Redesigning a nanobody against a halobacterial IS5 family transposase

The nanobody covered a mostly helical surface of its target, an IS5 family transposase from Halobacteria. Helices from the beginning, middle and end of the chain came together there, mixing aliphatic side chains with polar and charged ones. The structures were all models, and every gain or loss in binding was a prediction, with nothing measured.

Target sequence: MASLRRLAWMCRNLAKQHVDDPDVPAAPDGADGYAQWTQIALILFRVELEKSLRETEDYLNEMPGVLAVFDLDEAPHYSSFCRWENEYRMRELRRLLRA

Starting nanobody: QVQLQESGGGLVQAGGSLRLSCAASGNTLSINAYGWYRQAPGKEREFVAGISDRNINYADSVKGRFTISRDNAKNTVYLQMNSLKPEDTAVYYCAALVLLDLRIYWGQGTQVTVSS

Here is the predicted structure of the unmutated complex.
């Protein structure tokens, strides 16, 4: 349990390190308005846990202390993880091809 | 597909200094951010410092004593540790965020021991 909160903090810190606006609220406009740092932190958390998208949603909803690290009251739906993972991969591919 | 190799650890007296290095190889252009983390015996790994093109950040416990920097030509990140205290004793790990892979890559760690 404590190690999962530490993993979540690590994902949060690295995500905030990467984005332009690290201080915006995690979900300023609710479920459809997640900040970039929050999206990145959550997809990193899933990959580091080595869990499926659905398992990660269930895991987060069962652990309010871990959700609190992401400044969330409930996990995003697992389809959001799928969408974000694809979007960030494509953004990175475009960046590297233009370099 | 990034490899990280730390070096520069060792034994030092309290009040002394060390400089850690983290050399990155592989797909280094893909690296979005670097971090230094540390783990003392019986404790969990904790954040020390991070650096990216956008930001430099430090844990409160090391602010003013540690400085993170990078040399892009050498694909190397440094941690200059000054005014070392016994509580800084830990294995220090380099981490790299690679969003293309959706992964965090880790080095094997380097031991820092600060004696009284």
């Amino acid at each position: 349990m404590a190690s999962l909160r530490r993993l979540a903090w690590m994902c949060r810190n690295l995500a905030k390190q990467h984005v332009d606006d690290p201080d915006v609220p995690a979900a300023p406009d609710g479920a459809d308005g997640y900040a970039q740092w929050t999206q990145i932190a959550l997809i990193l958390f899933r990959v580091e846990l080595e869990k499926s998208l659905r398992e990660t949603e269930d895991y987060l909803n069962e652990m309010p202390g871990v959700l609190a690290v992401f400044d969330l009251d409930e996990a995003p739906h697992y389809s959001s993880f799928c969408r974000w993972e694809n979007e960030y991969r494509m953004r990175e591919l475009r960046r590297l091809l233009r370099a | 597909q990034v490899q990280l190799q730390e070096s520069g650890g060792g034994l030092v007296q309290a009040g002394g200094s060390l400089r850690l290095s983290c050399a990155a190889s592989g797909n280094t252009l893909s690296i979005n951010a670097y971090g230094w983390y540390r783990q003392a015996p019986g404790k969990e790994r904790e954040f020390v410092a991070g650096i990216s093109d956008r930001n430099i950040n430090y844990a409160d416990s090391v602010k003013g004593r540690f400085t993170i920097s990078r040399d892009n030509a050498k694909n190397t990140v440094y941690l200059q540790m000054n005014s070392l205290k016994p509580e800084d004793t830990a294995v220090y790990y380099c981490a790299a965020l690679v969003l293309l892979d959706l992964r965090i890559y880790w080095g094997q760690g380097t031991q820092v021991t600060v004696s009284s």

Residues are numbered sequentially along each chain, without an antibody numbering scheme. At the start, the nanobody's CDR3 lay across target residues including Leu14, Leu44 and Glu92, CDR1 and CDR2 gathered around the target's Gln17 and His18, and the framework reached its Arg6 and Met10. Each trial was compared with the parent sequence, the best design up to that point.

The first trial combined G50H in CDR2 with R103K in CDR3 and was disfavored by the calculation. Histidine leaned against the target's Gln17, which glycine had only grazed, while lysine gave up the arginine's faint contact with the target's Glu48. The binder's Ala33 also left Gln17, and its Glu44 loosened from the target's N terminus. The cost could not be assigned to either replacement.

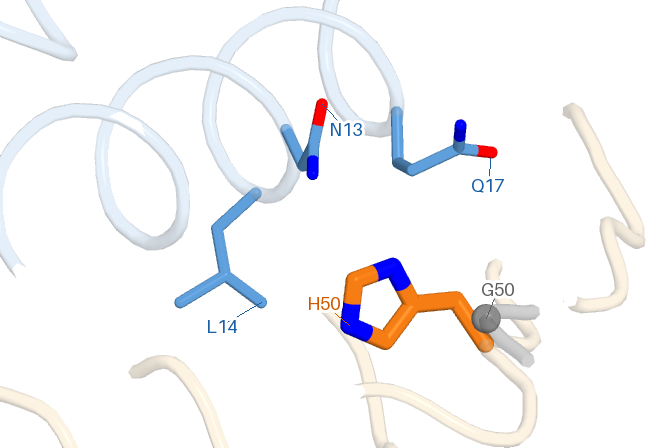
G50H is shown with the old side chain in gray, the new one in orange, and target residues Asn13, Leu14 and Gln17 in blue. Dashes in these pictures mark polar contacts in a single prediction; the text counts only contacts that most of the models share.

L29I in CDR1 together with L99I in CDR3 left the prediction essentially unchanged. Ile29 settled against the target's Leu96, and Ile99 kept the leucine's contacts with target His18, Ile40 and Glu92 while adding Tyr88. Small losses at the binder's Glu44 and Arg54 may have offset these gains. Both swaps preserved size and hydrophobicity, and the parent sequence was kept.

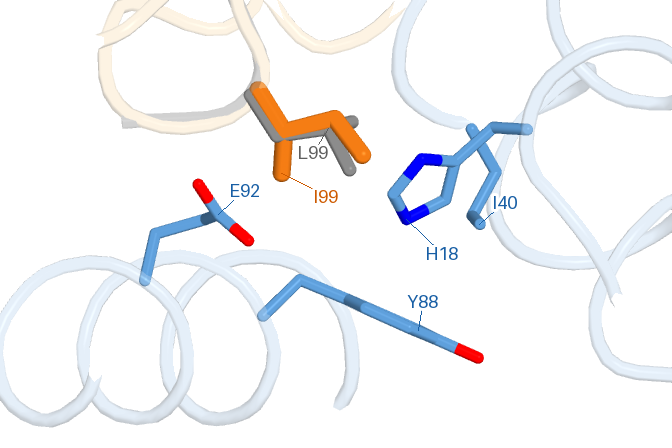
L99I is shown with target residues His18, Ile40, Tyr88 and Glu92.

The calculation strongly disfavored D101P, returning no reliable bound structure. This CDR3 aspartate had only brushed the target's Arg89, so lost contact explained little. Proline restricts the backbone and lacks an amide hydrogen, and it may have distorted the turn that presented the neighboring leucines.

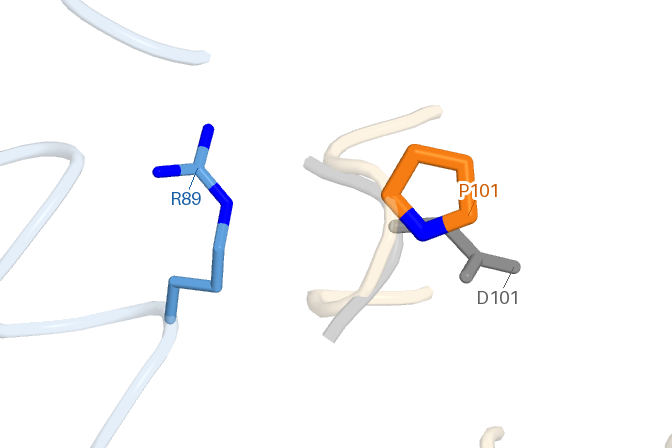
D101P is shown with target residue Arg89.

L100D was also heavily disfavored. Leu100 of CDR3 had rested on the target's Glu92 and Leu93, and with aspartate the nanobody could not be placed with confidence. The replacement presumably removed a hydrophobic contact while bringing a carboxylate close to that of Glu92.

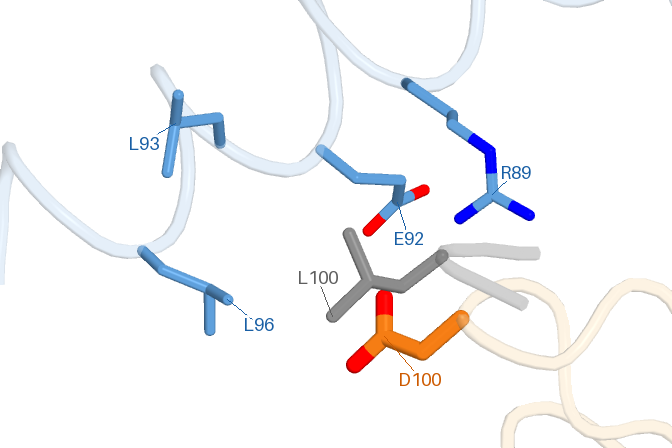
L100D is shown with target residues Arg89, Glu92, Leu93 and Leu96.

Next door, L99K was disfavored by a wide margin and gave no dependable complex. Leu99 had sat among the target's His18, Ile40 and Glu92. The glutamate might seem a natural partner for lysine, but the site probably required a compact nonpolar group, consistent with the tolerance of isoleucine.

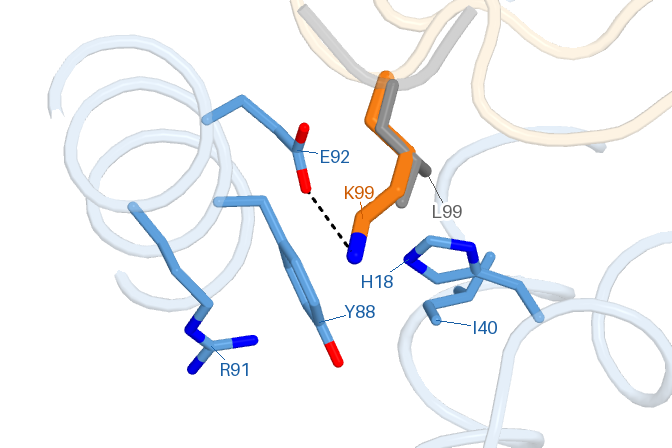
L99K is shown with target residues His18, Ile40, Tyr88, Arg91 and Glu92.

Pairing N32S in CDR1 with G50A in CDR2 was disfavored. Serine kept the asparagine's contact with target His18 and its hydrogen bond to Glu92, and alanine reached the target's Gln17. Elsewhere the binder gained contacts, including Arg103 against target Val47, but lost others, including Ala33 against Gln17 and Arg54 against His18. This reshuffling did not clearly account for the outcome.

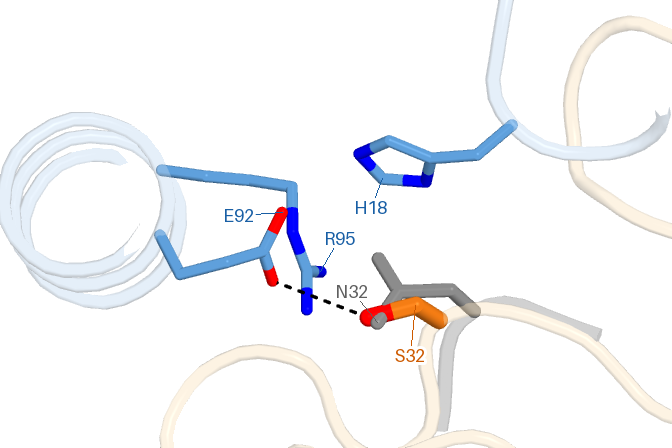
N32S is shown with target residues His18, Glu92 and Arg95.

N55S, in CDR2, was favored by the calculation and entered the parent sequence. Asn55 had lain against the target's Gln17 and hydrogen-bonded to its backbone. Serine kept the bond made by the binder's own main chain and now bonded to the glutamine's side chain. The shorter polar group may have fitted more comfortably there, even though the binder's Glu44 lost a hydrogen bond to target Ser3.

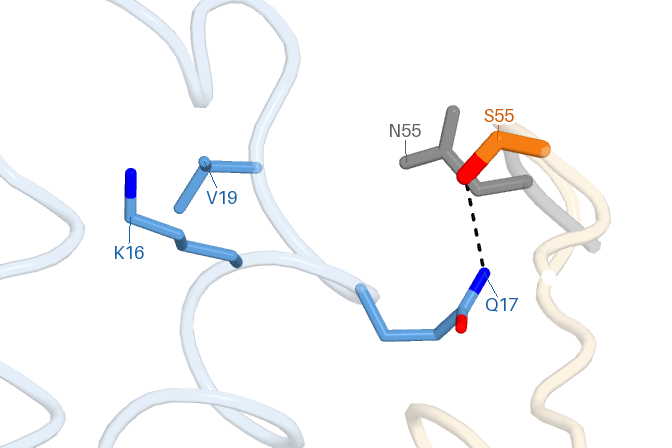
N55S is shown with target residues Lys16, Gln17 and Val19.

With A33I the design was sharply disfavored, and no credible binding mode emerged. The methyl group of this CDR1 alanine had been in contact with the target's Gln17. A larger, beta-branched side chain probably crowded the space between the nanobody and that helix.

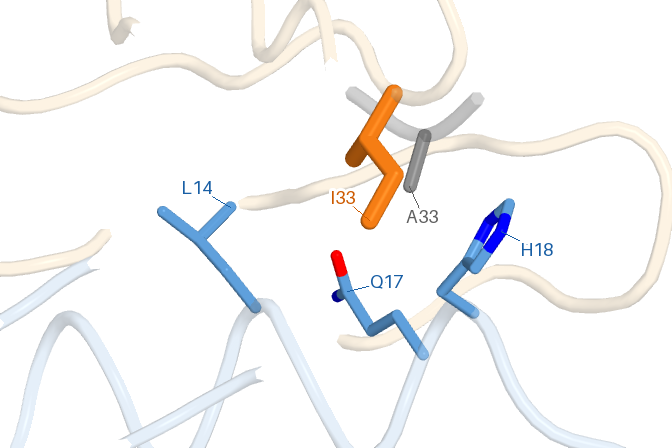
A33I is shown with target residues Leu14, Gln17 and His18.

The combination of N57D in CDR2 and L97V in CDR3 was strongly disfavored, leaving the docking uncertain. Asn57 had hydrogen-bonded to the target's Gln17, and Leu97 had nestled among target Leu14, His18 and Leu44. Aspartate lacks the amide donor and valine has less reach, so either could have been responsible.

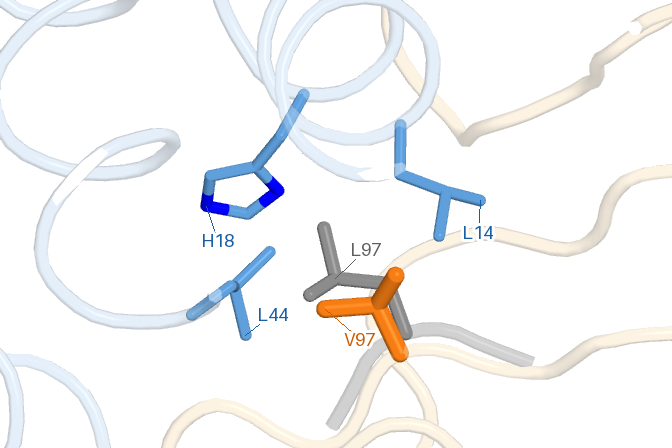
L97V is shown with target residues Leu14, His18 and Leu44.

Two CDR1 replacements, S30E and G35F, were greatly disfavored together and produced no trustworthy complex. Ser30 had skimmed the target's Glu92, Arg95 and Leu96, while Gly35 lay just within reach of its Leu14. A phenyl ring may have found no room at the glycine, or the new glutamate may have been repelled by Glu92.

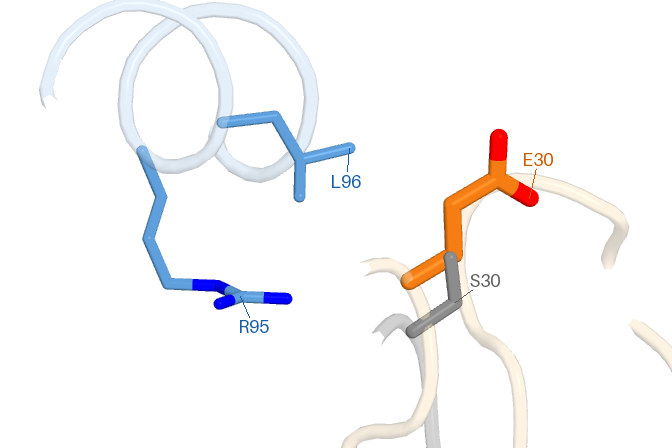
S30E is shown with target residues Arg95 and Leu96.

The calculation favored I51W, which was carried forward alongside N55S. Isoleucine and tryptophan alike made only glancing contact with the target's Gln17, so the interface offered no explanation. This CDR2 position usually faces into the nanobody, and an indirect effect on the loop was possible.

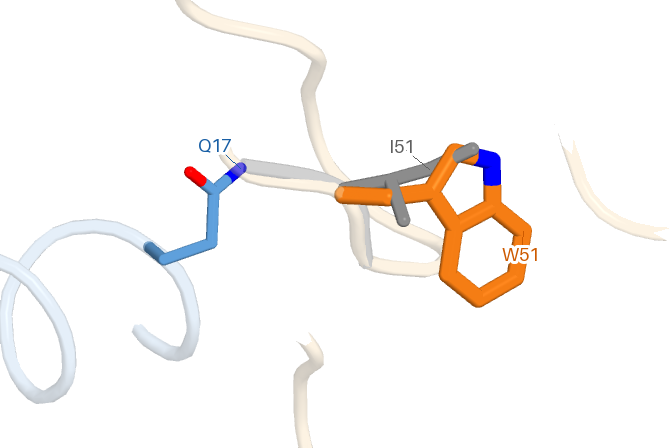
I51W is shown with target residue Gln17.

N32S, this time with R54K in CDR2, was strongly disfavored. Lysine preserved the salt bridge to the target's Asp20 and the contacts with His18 and Val19, but lost the arginine's hydrogen bond to the His18 backbone. Ser32 failed to bond to target Glu92, although it had done so earlier. These two losses plausibly outweighed new framework contacts along the target's first helix, though their shares were unknown.

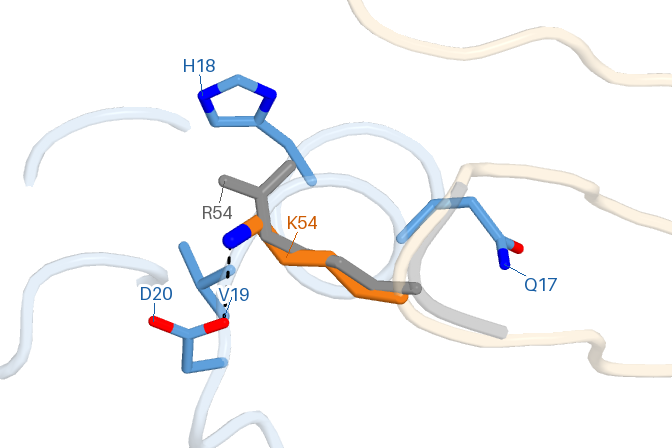
R54K is shown with target residues Gln17, His18, Val19 and Asp20.

G50Y and N57S, both in CDR2, were favored and joined the parent sequence. Where glycine had hardly met the target, tyrosine spread across Leu14, Gln17 and His18 and hydrogen-bonded to the histidine. Ser57 maintained the bond to Gln17. In the framework, Tyr37 gained a hydrogen bond to target Asn13 and Phe47 reached Gln17, while the binder's Asn32, Ala33 and Ser52 gave up contacts. A ring long enough to fill the gap and bond at its far end was an attractive explanation, but the tyrosine was not tested alone.

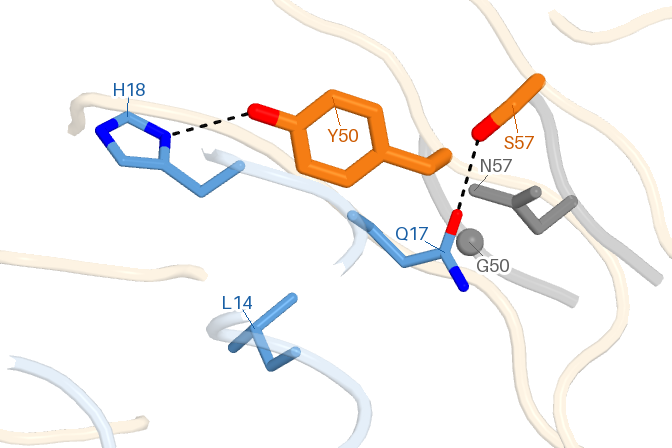
G50Y and N57S are shown with target residues Leu14, Gln17 and His18.

The calculation heavily disfavored L99R and found no convincing placement. In this parent sequence, Leu99 lay against the target's His18 and Glu92. Arginine thus behaved as lysine had, suggesting that a nearby glutamate could not compensate for putting a long, charged side chain in this spot.

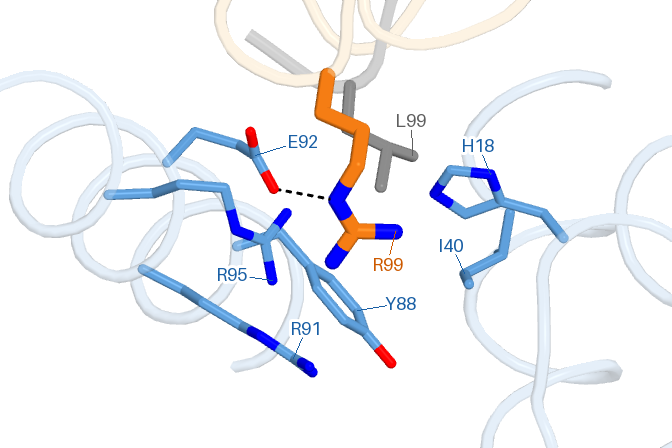
L99R is shown with target residues His18, Ile40, Tyr88, Arg91, Glu92 and Arg95.

Tried on its own, L97V was strongly disfavored, again without a reliable complex. Valine is only one carbon smaller than leucine, but it branches closer to the backbone and probably could not span the target's Leu14, His18 and Leu44. It might therefore have sufficed to cause the earlier result with N57D.

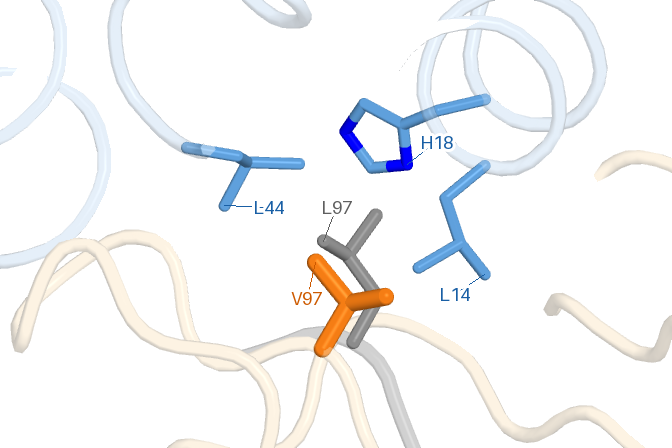
L97V is shown with target residues Leu14, His18 and Leu44.

S30D in CDR1 combined with Y50S in CDR2 was disfavored by a large margin. Asp30 remained at the fringe, near target Arg95 and Leu96. Ser50 touched and hydrogen-bonded to the target's Gln17 but abandoned Leu14 and His18, and the binder's Tyr37 and Phe47 withdrew from Asn13 and Gln17. Contacts recovered by its Asn32, Ser52 and Arg54 did not make up the difference. Loss of the ring seemed the likelier cause, although the aspartate could have contributed.

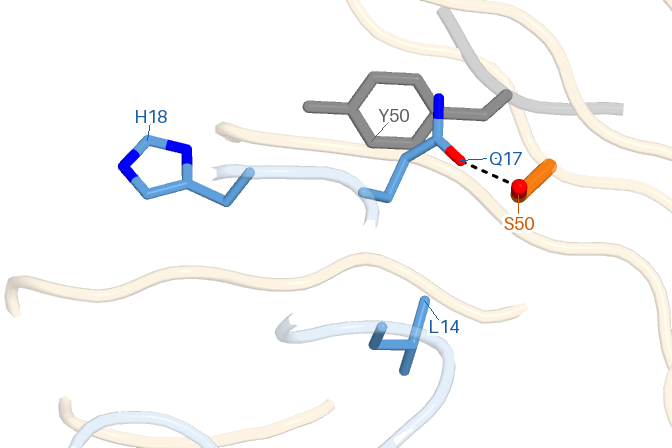
Y50S is shown with target residues Leu14, Gln17 and His18.

L97Y was severely disfavored, and the complex could not be modelled with confidence. Tyrosine was probably too bulky for the space that leucine had occupied among the target's Leu14, His18 and Leu44. Taken with the valine result, this pointed to a narrow tolerance for size and shape.

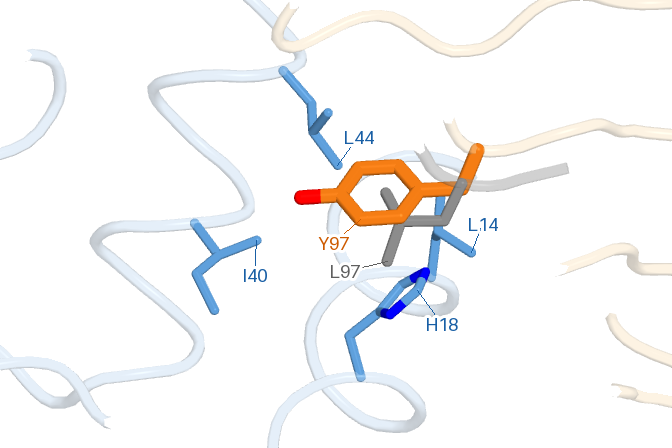
L97Y is shown with target residues Leu14, His18, Ile40 and Leu44.

The best design overall carried G50Y, I51W, N55S and N57S, all in CDR2. The calculation favored it strongly over the starting nanobody and modelled its interface with confidence.

Final nanobody: QVQLQESGGGLVQAGGSLRLSCAASGNTLSINAYGWYRQAPGKEREFVAYWSDRSISYADSVKGRFTISRDNAKNTVYLQMNSLKPEDTAVYYCAALVLLDLRIYWGQGTQVTVSS

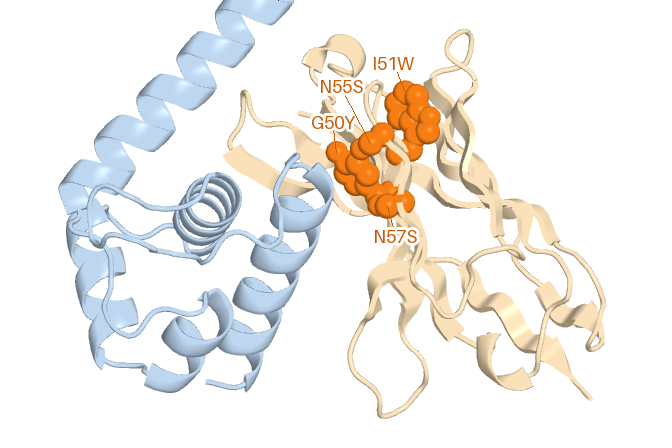
The whole final complex is shown with the target in pale blue, the binder in pale orange, and side chains that differ from the start as orange spheres.

For this target, the predictions favored a hydrophobic CDR3: leucine at binder position 97 against target Leu14, His18 and Leu44, leucine or possibly isoleucine at 99 beside His18 and Glu92, and leucine at 100 on Glu92 and Leu93. The binder's Leu102, Ile104 and Trp106 extended this nonpolar surface but were never varied. Around target Gln17 and His18, the preferred combination was tyrosine at 50, small hydrogen-bonding serines at 55 and 57, and tryptophan at 51 for reasons that remained unclear. The modelled interface also used the binder's Asn32 to hydrogen-bond to target Glu92, and its Arg54 and Arg103 to form salt bridges with Asp20 and Glu48. The calculations argued against charge at 99 or 100, a smaller or larger residue at 97, proline at 101 and bulk at 33. On the weaker evidence of paired replacements, they also discouraged an acid at 30, a ring at 35, serine at 32, and lysine in place of either arginine.